# Nanobody mutations against an archaeal Nmd3 N-terminal domain

The target was the Nmd3 N-terminal domain-containing protein from Candidatus Woesearchaeota archaeon.

Target sequence: MKEGIYSNEGYFEAKLQIRPADKKIIDYALSEITKRKNVFIAKEVKLKTGIDFYITSYRFAVSLARNMKRKFGGEIKISRQLYTQHYLTSKLVYRITVLYRVKKQPL

Starting nanobody, numbered sequentially along the chain: QVQLVETGGGLVQPGGSLRLSCTASGFTFSDHFMTWYRQAPGKQRELVAVINPDGKYTNYTDSVRGRFTISRDNTKNMVYLQMNSLKPEDTAVYYCNVVWIDSWGQGTQVTVSS

The predicted pose of the binder on its target:
Amino acid sequence: MKEGIYSNEGYFEAKLQIRPADKKIIDYALSEITKRKNVFIAKEVKLKTGIDFYITSYRFAVSLARNMKRKFGGEIKISRQLYTQHYLTSKLVYRITVLYRVKKQPL
Amino acid sequence: QVQLVETGGGLVQPGGSLRLSCTASGFTFSDHFMTWYRQAPGKQRELVAVINPDGKYTNYTDSVRGRFTISRDNTKNMVYLQMNSLKPEDTAVYYCNVVWIDSWGQGTQVTVSS
């Protein structure tokens, strides 16, 4: 069974956070995910502070963030978070959170 | 203002087909990724399909892969969802959307029932 969560929200393994929202960086991320047949975005959450993508592969999410840092600079923080307890099995379910902070530009 | 208008929903039997259309205005359509979402009663909205700005790349959630096709016409500012081999679990309100823009239309109801 996959490591992700099966719920009303669909399956996902990682949350990629982009802070702040930056169209060039978001378009790069969307392009890389869209090209990859075995990876999908379960949902997106738009915030005043940025955007979150819920991604079906944690390994791809980490690889993508590292490529974003290589291409655009910025910073990455990776953490593992308890998401919930699976209601059918009582098992703890974890999610990887990948935070990408956009490199600040001079004004 | 951004406006998104979904049409083409309806009642079909299992195995049937529908083609959804979305007319978009208020932004530079050809510069944006377009998506289709759906929301079944009692569930959160679910991303179904995505298409890149020039239409060369598409991707789908696993439950619709091989049955649904997203496409776009940048000359008409429209995005489409061709839905084949429809199943009762595809019953939902369908919405088009733009990743960057937090604006939603009324959606179009798709009901698959025998």

All structures and binding outcomes were computed, and none was measured.

## Y57H and I101V

The first round changed binder Tyr57 in CDR2, which lay against target Lys35, and Ile101 in CDR3, which made a backbone hydrogen bond to target Lys46. The binder with Y57H and I101V was predicted to be comparable to the starting design, which remained the running best. His57 kept the Lys35 contact, while Val101 only grazed Lys46. A smaller ring apparently sufficed at 57, although opposing effects of the two mutations could have cancelled.

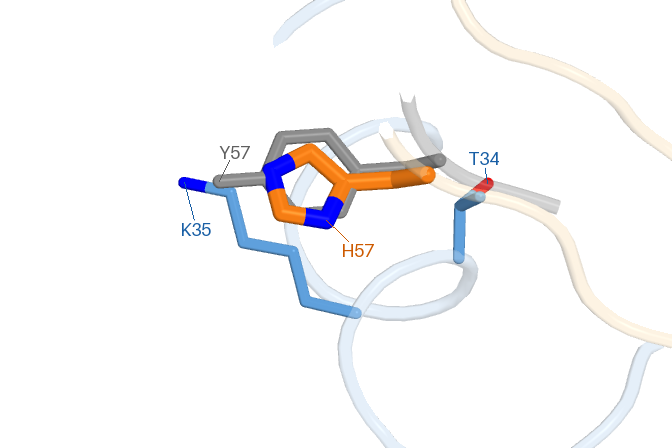
Y57H beside target Thr34 and Lys35, with the old side chain gray, the new one orange and target residues blue. In every panel, a dashed line is a polar contact in that particular model; only those that persist from model to model count as bonds in the text.

## N59V

Binder Asn59 in CDR2 hydrogen-bonded to the target backbone at Ile33, Arg36 and Val39, where a helix gives way to a loop, and rested on Thr34 and Phe40. N59V was a large predicted regression from the running best and was dropped. The variant could not be placed reliably on the target. Valine has no side-chain donor or acceptor, so it probably left those backbone groups without a partner.

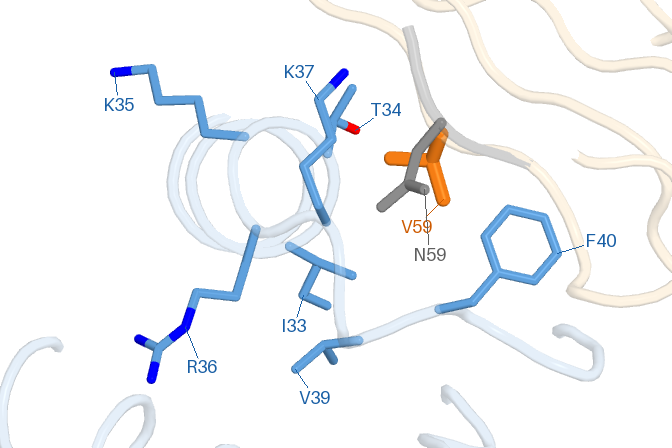
N59V laid onto the earlier pose, with target Ile33 to Lys37, Val39 and Phe40.

## V50W

Binder Val50 in CDR2 made only marginal contact with target Thr34 and Phe40. For V50W, the model expected binding to fall sharply, and the mutation was not kept. No dependable complex emerged. The indole of tryptophan was probably too large for the space beside these residues.

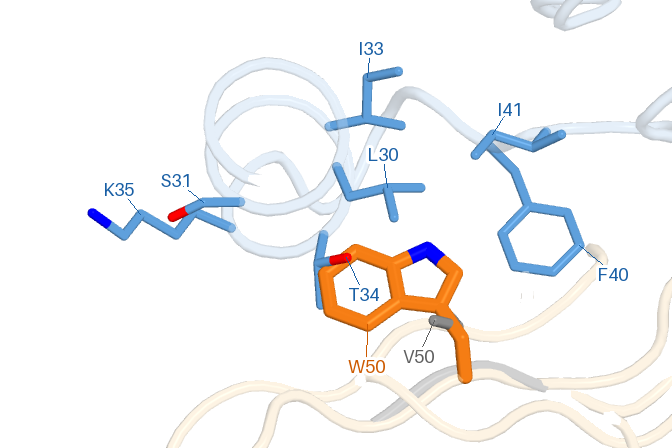
V50W laid onto the earlier pose, among target residues including Leu30, Thr34 and Phe40.

## F33P and V99P

Binder Phe33 in CDR1 covered Asp27, Leu30 and Ser31 on the target helix. Binder Val99 in CDR3 touched target Leu30, Glu44 and Phe53 and made a backbone hydrogen bond to Lys46. With F33P and V99P, predicted binding was far below the running best, and the pair was discarded. The binding mode was uncertain. Proline restricts the backbone and lacks an amide hydrogen, so either mutation may have distorted its loop as well as removing packing.

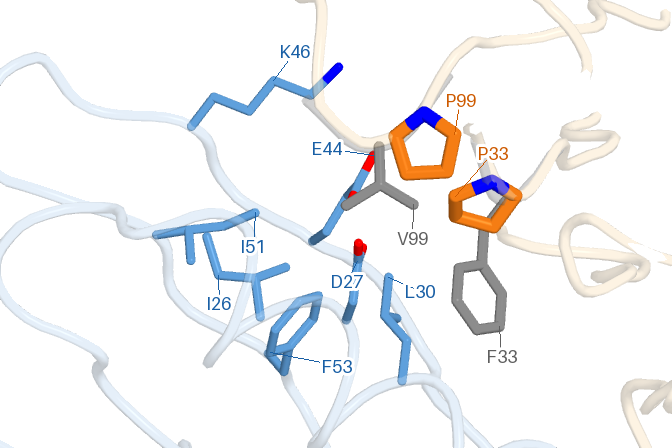
F33P and V99P laid onto the earlier pose, near target Asp27, Leu30, Glu44, Lys46 and Phe53.

## F33L and V99L

This round put leucine in place of the same binder residues, Phe33 and Val99, whose contacts met at target Leu30. Versus the running best, the double mutant was predicted to bind much worse and was set aside. Its position on the target was unresolved. Both side chains remained hydrophobic, which suggested that shape also mattered at one or both sites.

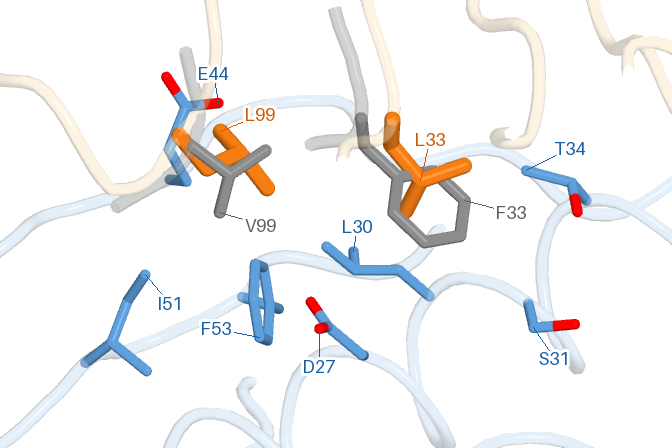
F33L and V99L with target residues including Asp27, Leu30, Ser31, Glu44 and Phe53.

## F33L

Binder Phe33, the ring over target Asp27, Leu30 and Ser31, was next changed alone. The computed change in binding for F33L was a large decrease, and phenylalanine stayed. Again the model found no reliable arrangement. A flat ring probably covers this helix face in a way that branched leucine cannot. F33L was thus sufficient to account for the previous result, leaving the effect of V99L unknown.

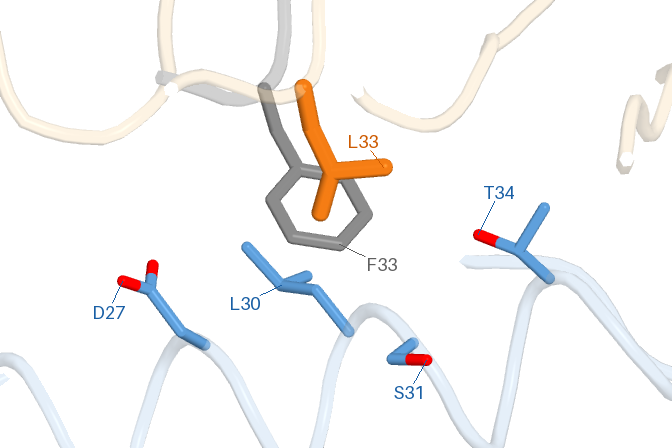
F33L beside target Asp27, Leu30, Ser31 and Thr34.

## T58N and V99G

Binder Thr58 in CDR2 only brushed target Thr34 and Lys37, whereas Val99 sat against target Leu30, Glu44 and Phe53. The binder with T58N and V99G was predicted to be much weaker than the running best and was not pursued. It had no well-defined placement. Glycine would remove the packing at 99 and loosen CDR3, a plausible cause, but T58N may have contributed.

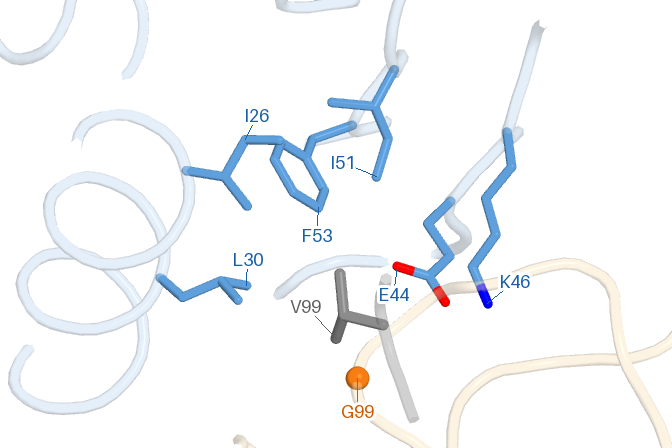
V99G laid onto the earlier pose, near target Leu30, Glu44, Lys46 and Phe53.

## F33W and D102H

This round enlarged binder Phe33, on target Asp27, Leu30 and Ser31, and replaced Asp102 in CDR3, which was only just in contact with target Lys46. F33W with D102H was a large computed step back from the running best and was rejected. The complex could not be modelled with confidence. Tryptophan may have crowded the helix, or histidine may have removed a useful negative charge near Lys46.

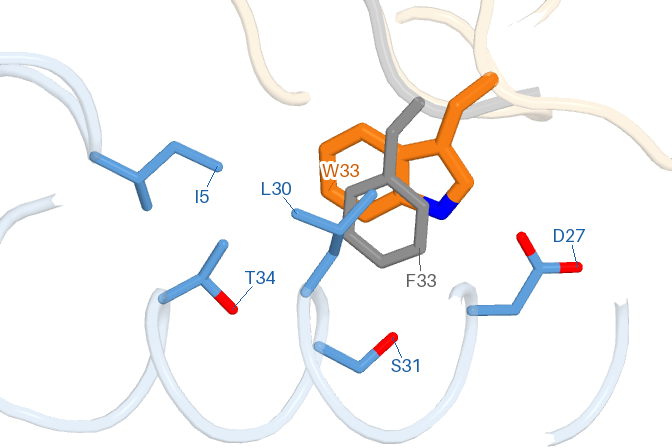
F33W with target Ile5, Asp27, Leu30, Ser31 and Thr34.

## N97Q

Binder Asn97, at the base of CDR3, made slight contact with target Glu44 and Lys46. For N97Q, the model expected a steep fall in binding, so asparagine was retained. No trustworthy pose was obtained. The sparse original contacts did not explain such a large effect from one added methylene, though Asn97 may help to shape the loop.

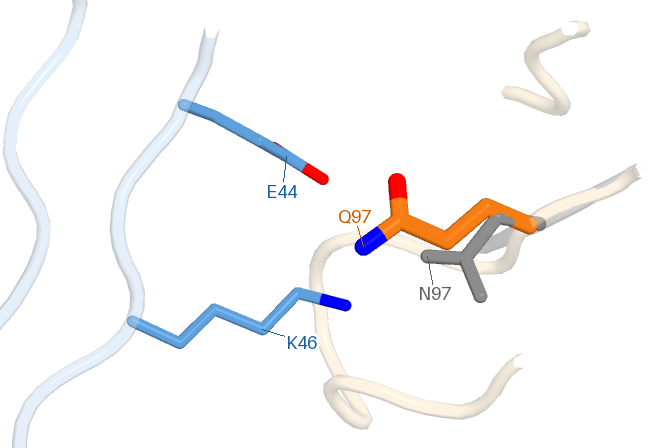
N97Q laid onto the earlier pose, beside target Glu44 and Lys46.

## V50T

Binder Val50, just within reach of target Thr34 and Phe40, was replaced by a residue of similar shape. V50T put predicted binding far below the running best and was dropped. The variant lacked a dependable binding mode. Threonine exchanges a methyl for a hydroxyl, which may be costly in a nonpolar space. Together with V50W, this suggested that both size and polarity mattered here.

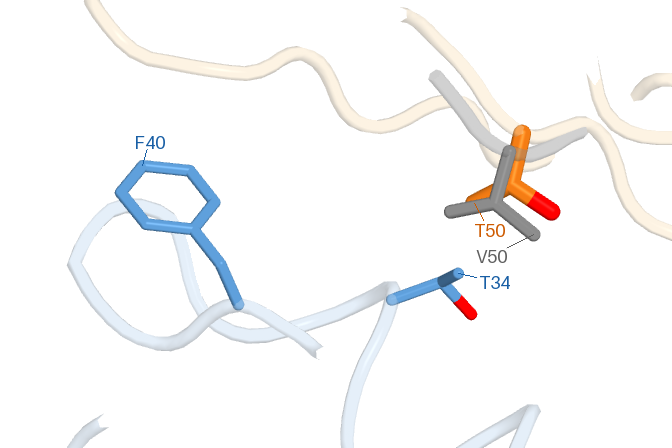
V50T beside target Thr34 and Phe40.

## N59F

This round returned to binder Asn59 and its hydrogen bonds to the target backbone at Ile33, Arg36 and Val39. Versus the running best, N59F was predicted to bind far worse and was not adopted. Its placement was uncertain. Neither a small nor a large hydrophobic residue had replaced asparagine, even with target Phe40 nearby, pointing to the amide's hydrogen bonds as the likely requirement.

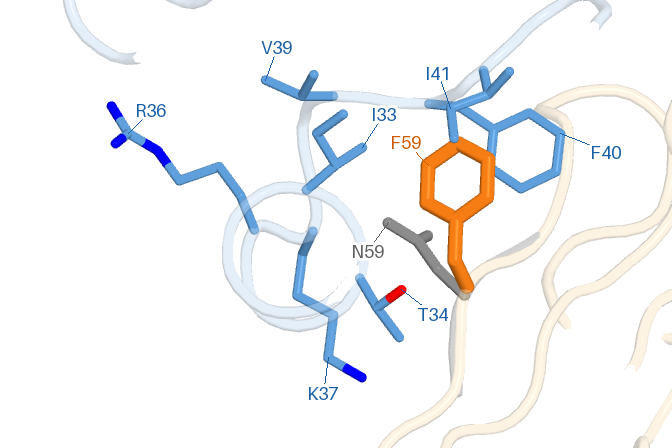
N59F laid onto the earlier pose, among target residues including Ile33, Arg36, Val39 and Phe40.

## W100M and D102N

Binder Trp100 in CDR3 lay across target Ala21, Asp22, Lys23 and Ile26 at the start of the helix, and Asp102 lightly touched target Lys46. The modelled change for W100M with D102N was a large decrease in binding, and neither was kept. No convincing complex formed. Flexible methionine may have packed poorly. This was also the second pair to remove the charge at 102, although neither isolated that effect.

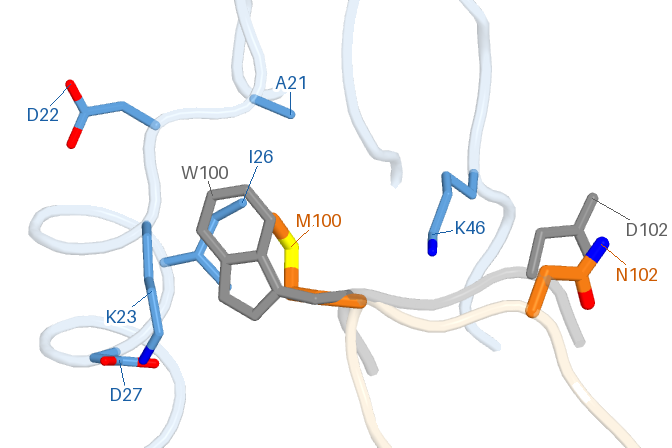
W100M and D102N with target Ala21, Asp22, Lys23, Ile26, Asp27 and Lys46.

## P53K and W100L

Binder Pro53 in CDR2 had no consistent target contact, while Trp100 covered target Ala21, Asp22, Lys23 and Ile26. The binder with P53K and W100L was predicted to be stronger and became the running best.

Binder Lys53 formed a salt bridge with target Asp27, though it also approached the like charge of target Lys23. Leu100 retained contact with target Lys23 and Ile26, and binder Asp31 gained a salt bridge to Lys23. The new ion pairs probably outweighed the repulsion and the smaller contact at 100, but neither mutation could be credited alone. A large aromatic was evidently dispensable at 100 in this setting.

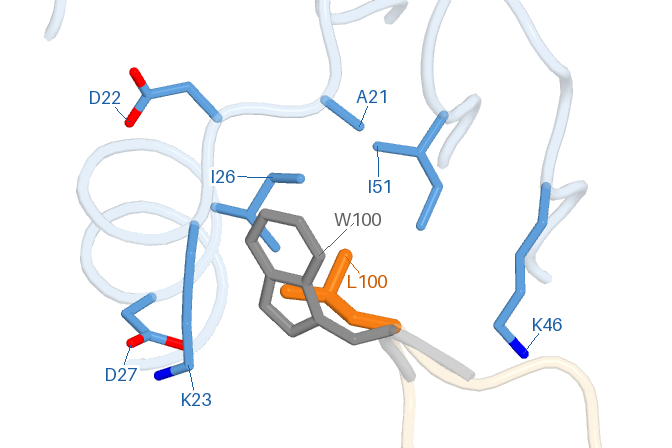
W100L with target residues including Ala21, Asp22, Lys23, Ile26 and Asp27.

## D31Y and T58R

In the new running best, binder Asp31 in CDR1 held target Lys23 through a backbone hydrogen bond and the salt bridge, and Thr58 skimmed target Thr34. D31Y with T58R was a large predicted regression and was discarded. The model could not settle on a pose. Tyrosine cannot form the salt bridge, and arginine added positive charge near the target's basic Lys35 to Lys37 stretch, so either could have been responsible.

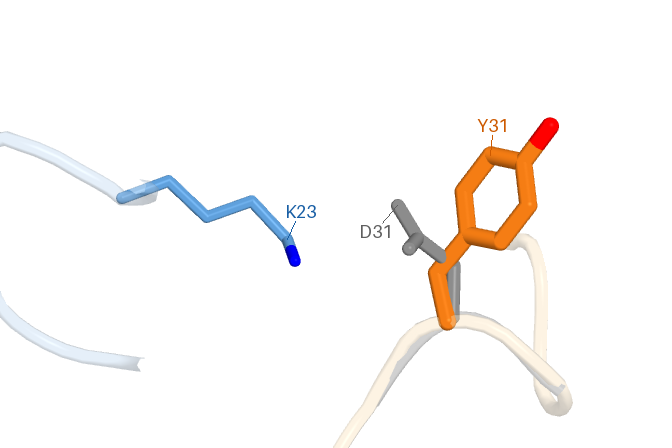
D31Y laid onto the earlier pose, beside target Lys23.

## V50G and I101W

Binder Val50 now rested on target Thr34, and Ile101 had only a faint contact with target Lys46. For V50G with I101W, the model expected binding to drop steeply, and the running best stood. The resulting complex was unreliable. Glycine would leave a gap at a position already sensitive to mutation, although bulky tryptophan could also have displaced CDR3.

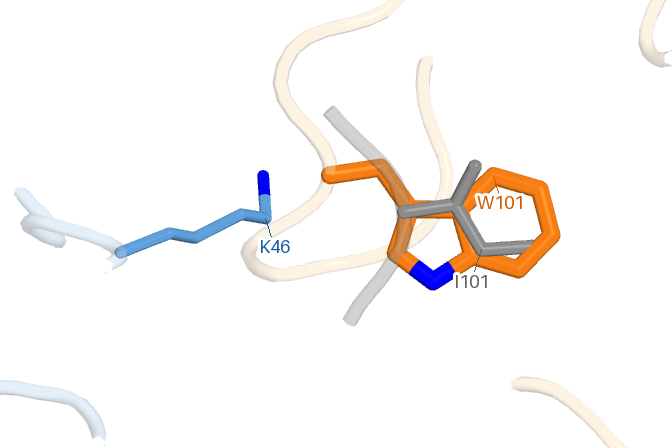
I101W laid onto the earlier pose, beside target Lys46.

## F33L and L100G

Both binder residues in this round lay on the target helix, Phe33 against Asp27, Leu30 and Ser31, and Leu100 against Lys23 and Ile26. With F33L and L100G, computed binding was far down on the running best, and the pair was rejected. No clear binding mode remained. Glycine would remove the side chain covering Ile26, but F33L alone had produced a similar outcome earlier, so little could be inferred about position 100.

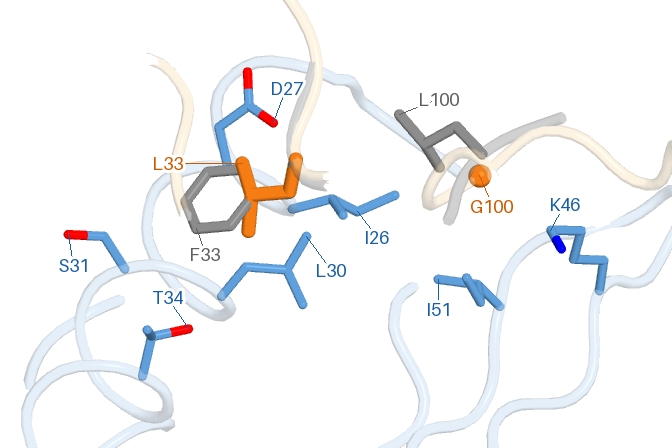
F33L and L100G laid onto the earlier pose, near target Ile26, Asp27, Leu30 and Ser31.

## Y57E and V99I

Binder Tyr57 lay against target Lys35, and Val99 at this stage touched target Leu30 and Glu44. Versus the running best, Y57E with V99I was predicted to bind better, and both mutations were carried forward.

Glu57 preserved the Lys35 contact and added a salt bridge to target Lys37, as might be expected of an acid beside this basic stretch. Ile99 kept valine's contacts and reached target Phe53, which Val99 had touched in the starting design. Isoleucine retains the beta branch of valine while adding a carbon, so it may have filled the site without reshaping the loop. The two contributions were not separated.

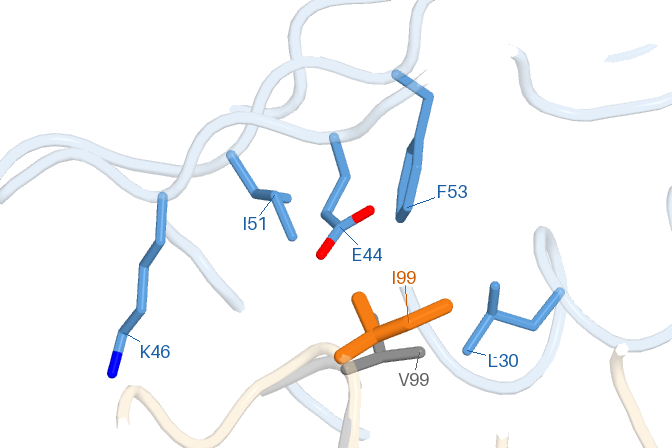
V99I with target Leu30, Glu44, Lys46, Ile51 and Phe53.

## V50I

Binder Val50 was in contact with target Thr34. The predicted change for V50I was an increase in binding, and the variant became the running best. Ile50 packed against both Thr34 and Phe40 of the target. Its extra carbon probably filled a small nonpolar gap for which tryptophan was too bulky, threonine too polar and glycine too small, although glycine was never tested alone.

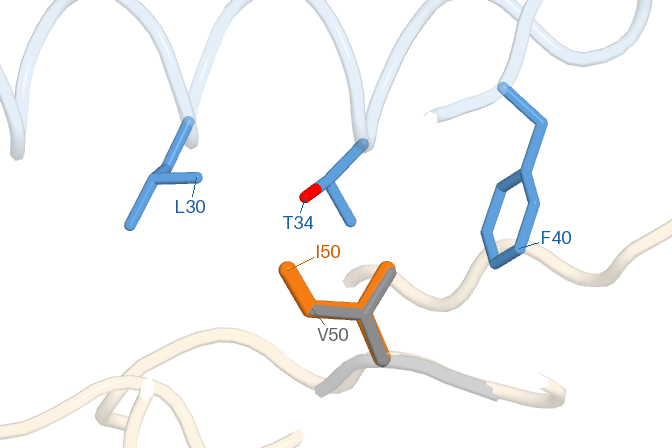
V50I beside target Leu30, Thr34 and Phe40.

## Final design

The best design overall carried V50I, P53K, Y57E, V99I and W100L. It was predicted to bind far better than the starting nanobody, and its interface was modelled with confidence.

Final sequence: QVQLVETGGGLVQPGGSLRLSCTASGFTFSDHFMTWYRQAPGKQRELVAIINKDGKETNYTDSVRGRFTISRDNTKNMVYLQMNSLKPEDTAVYYCNVILIDSWGQGTQVTVSS

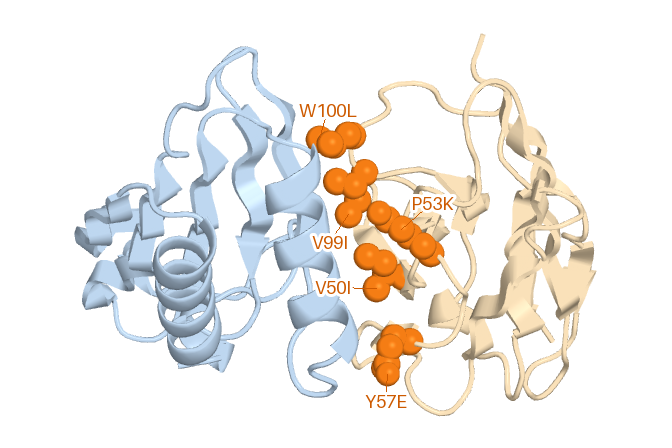
The final complex, with the target pale blue, the binder pale orange and the side chains that differ from the start as orange spheres.

## What the predictions favored

The predictions favored a closely fitted hydrophobic center: binder Phe33 over target Asp27, Leu30 and Ser31, Ile50 against target Thr34 and Phe40, and Ile99 against target Leu30, Glu44 and Phe53. Leucine sufficed at binder position 100 to cover target Ile26. They also favored Asn59, whose amide could satisfy the target backbone at Ile33, Arg36 and Val39. The unmutated framework extended this surface, with binder Leu47 and Thr61 on target Phe40, Tyr37 hydrogen-bonded to target Glu44, and Arg65 to the backbone of target Lys37.

Around that center, the preferred designs matched local charges, pairing binder Asp31 with target Lys23, binder Lys53 with target Asp27, and binder Glu57 with target Lys37. None of these pairs was tested in isolation.

Single mutations argued against leucine at binder position 33, hydrophobic residues at 59, a bulky or polar residue at 50, and a longer amide at 97. Paired mutations argued less firmly against proline or glycine at the packing positions and against removing the acids at 31 and 102. Overall, the predictions favored keeping the aromatic ring at 33 and the amide at 59, enlarging aliphatic side chains by small steps, and placing complementary charges at the rim.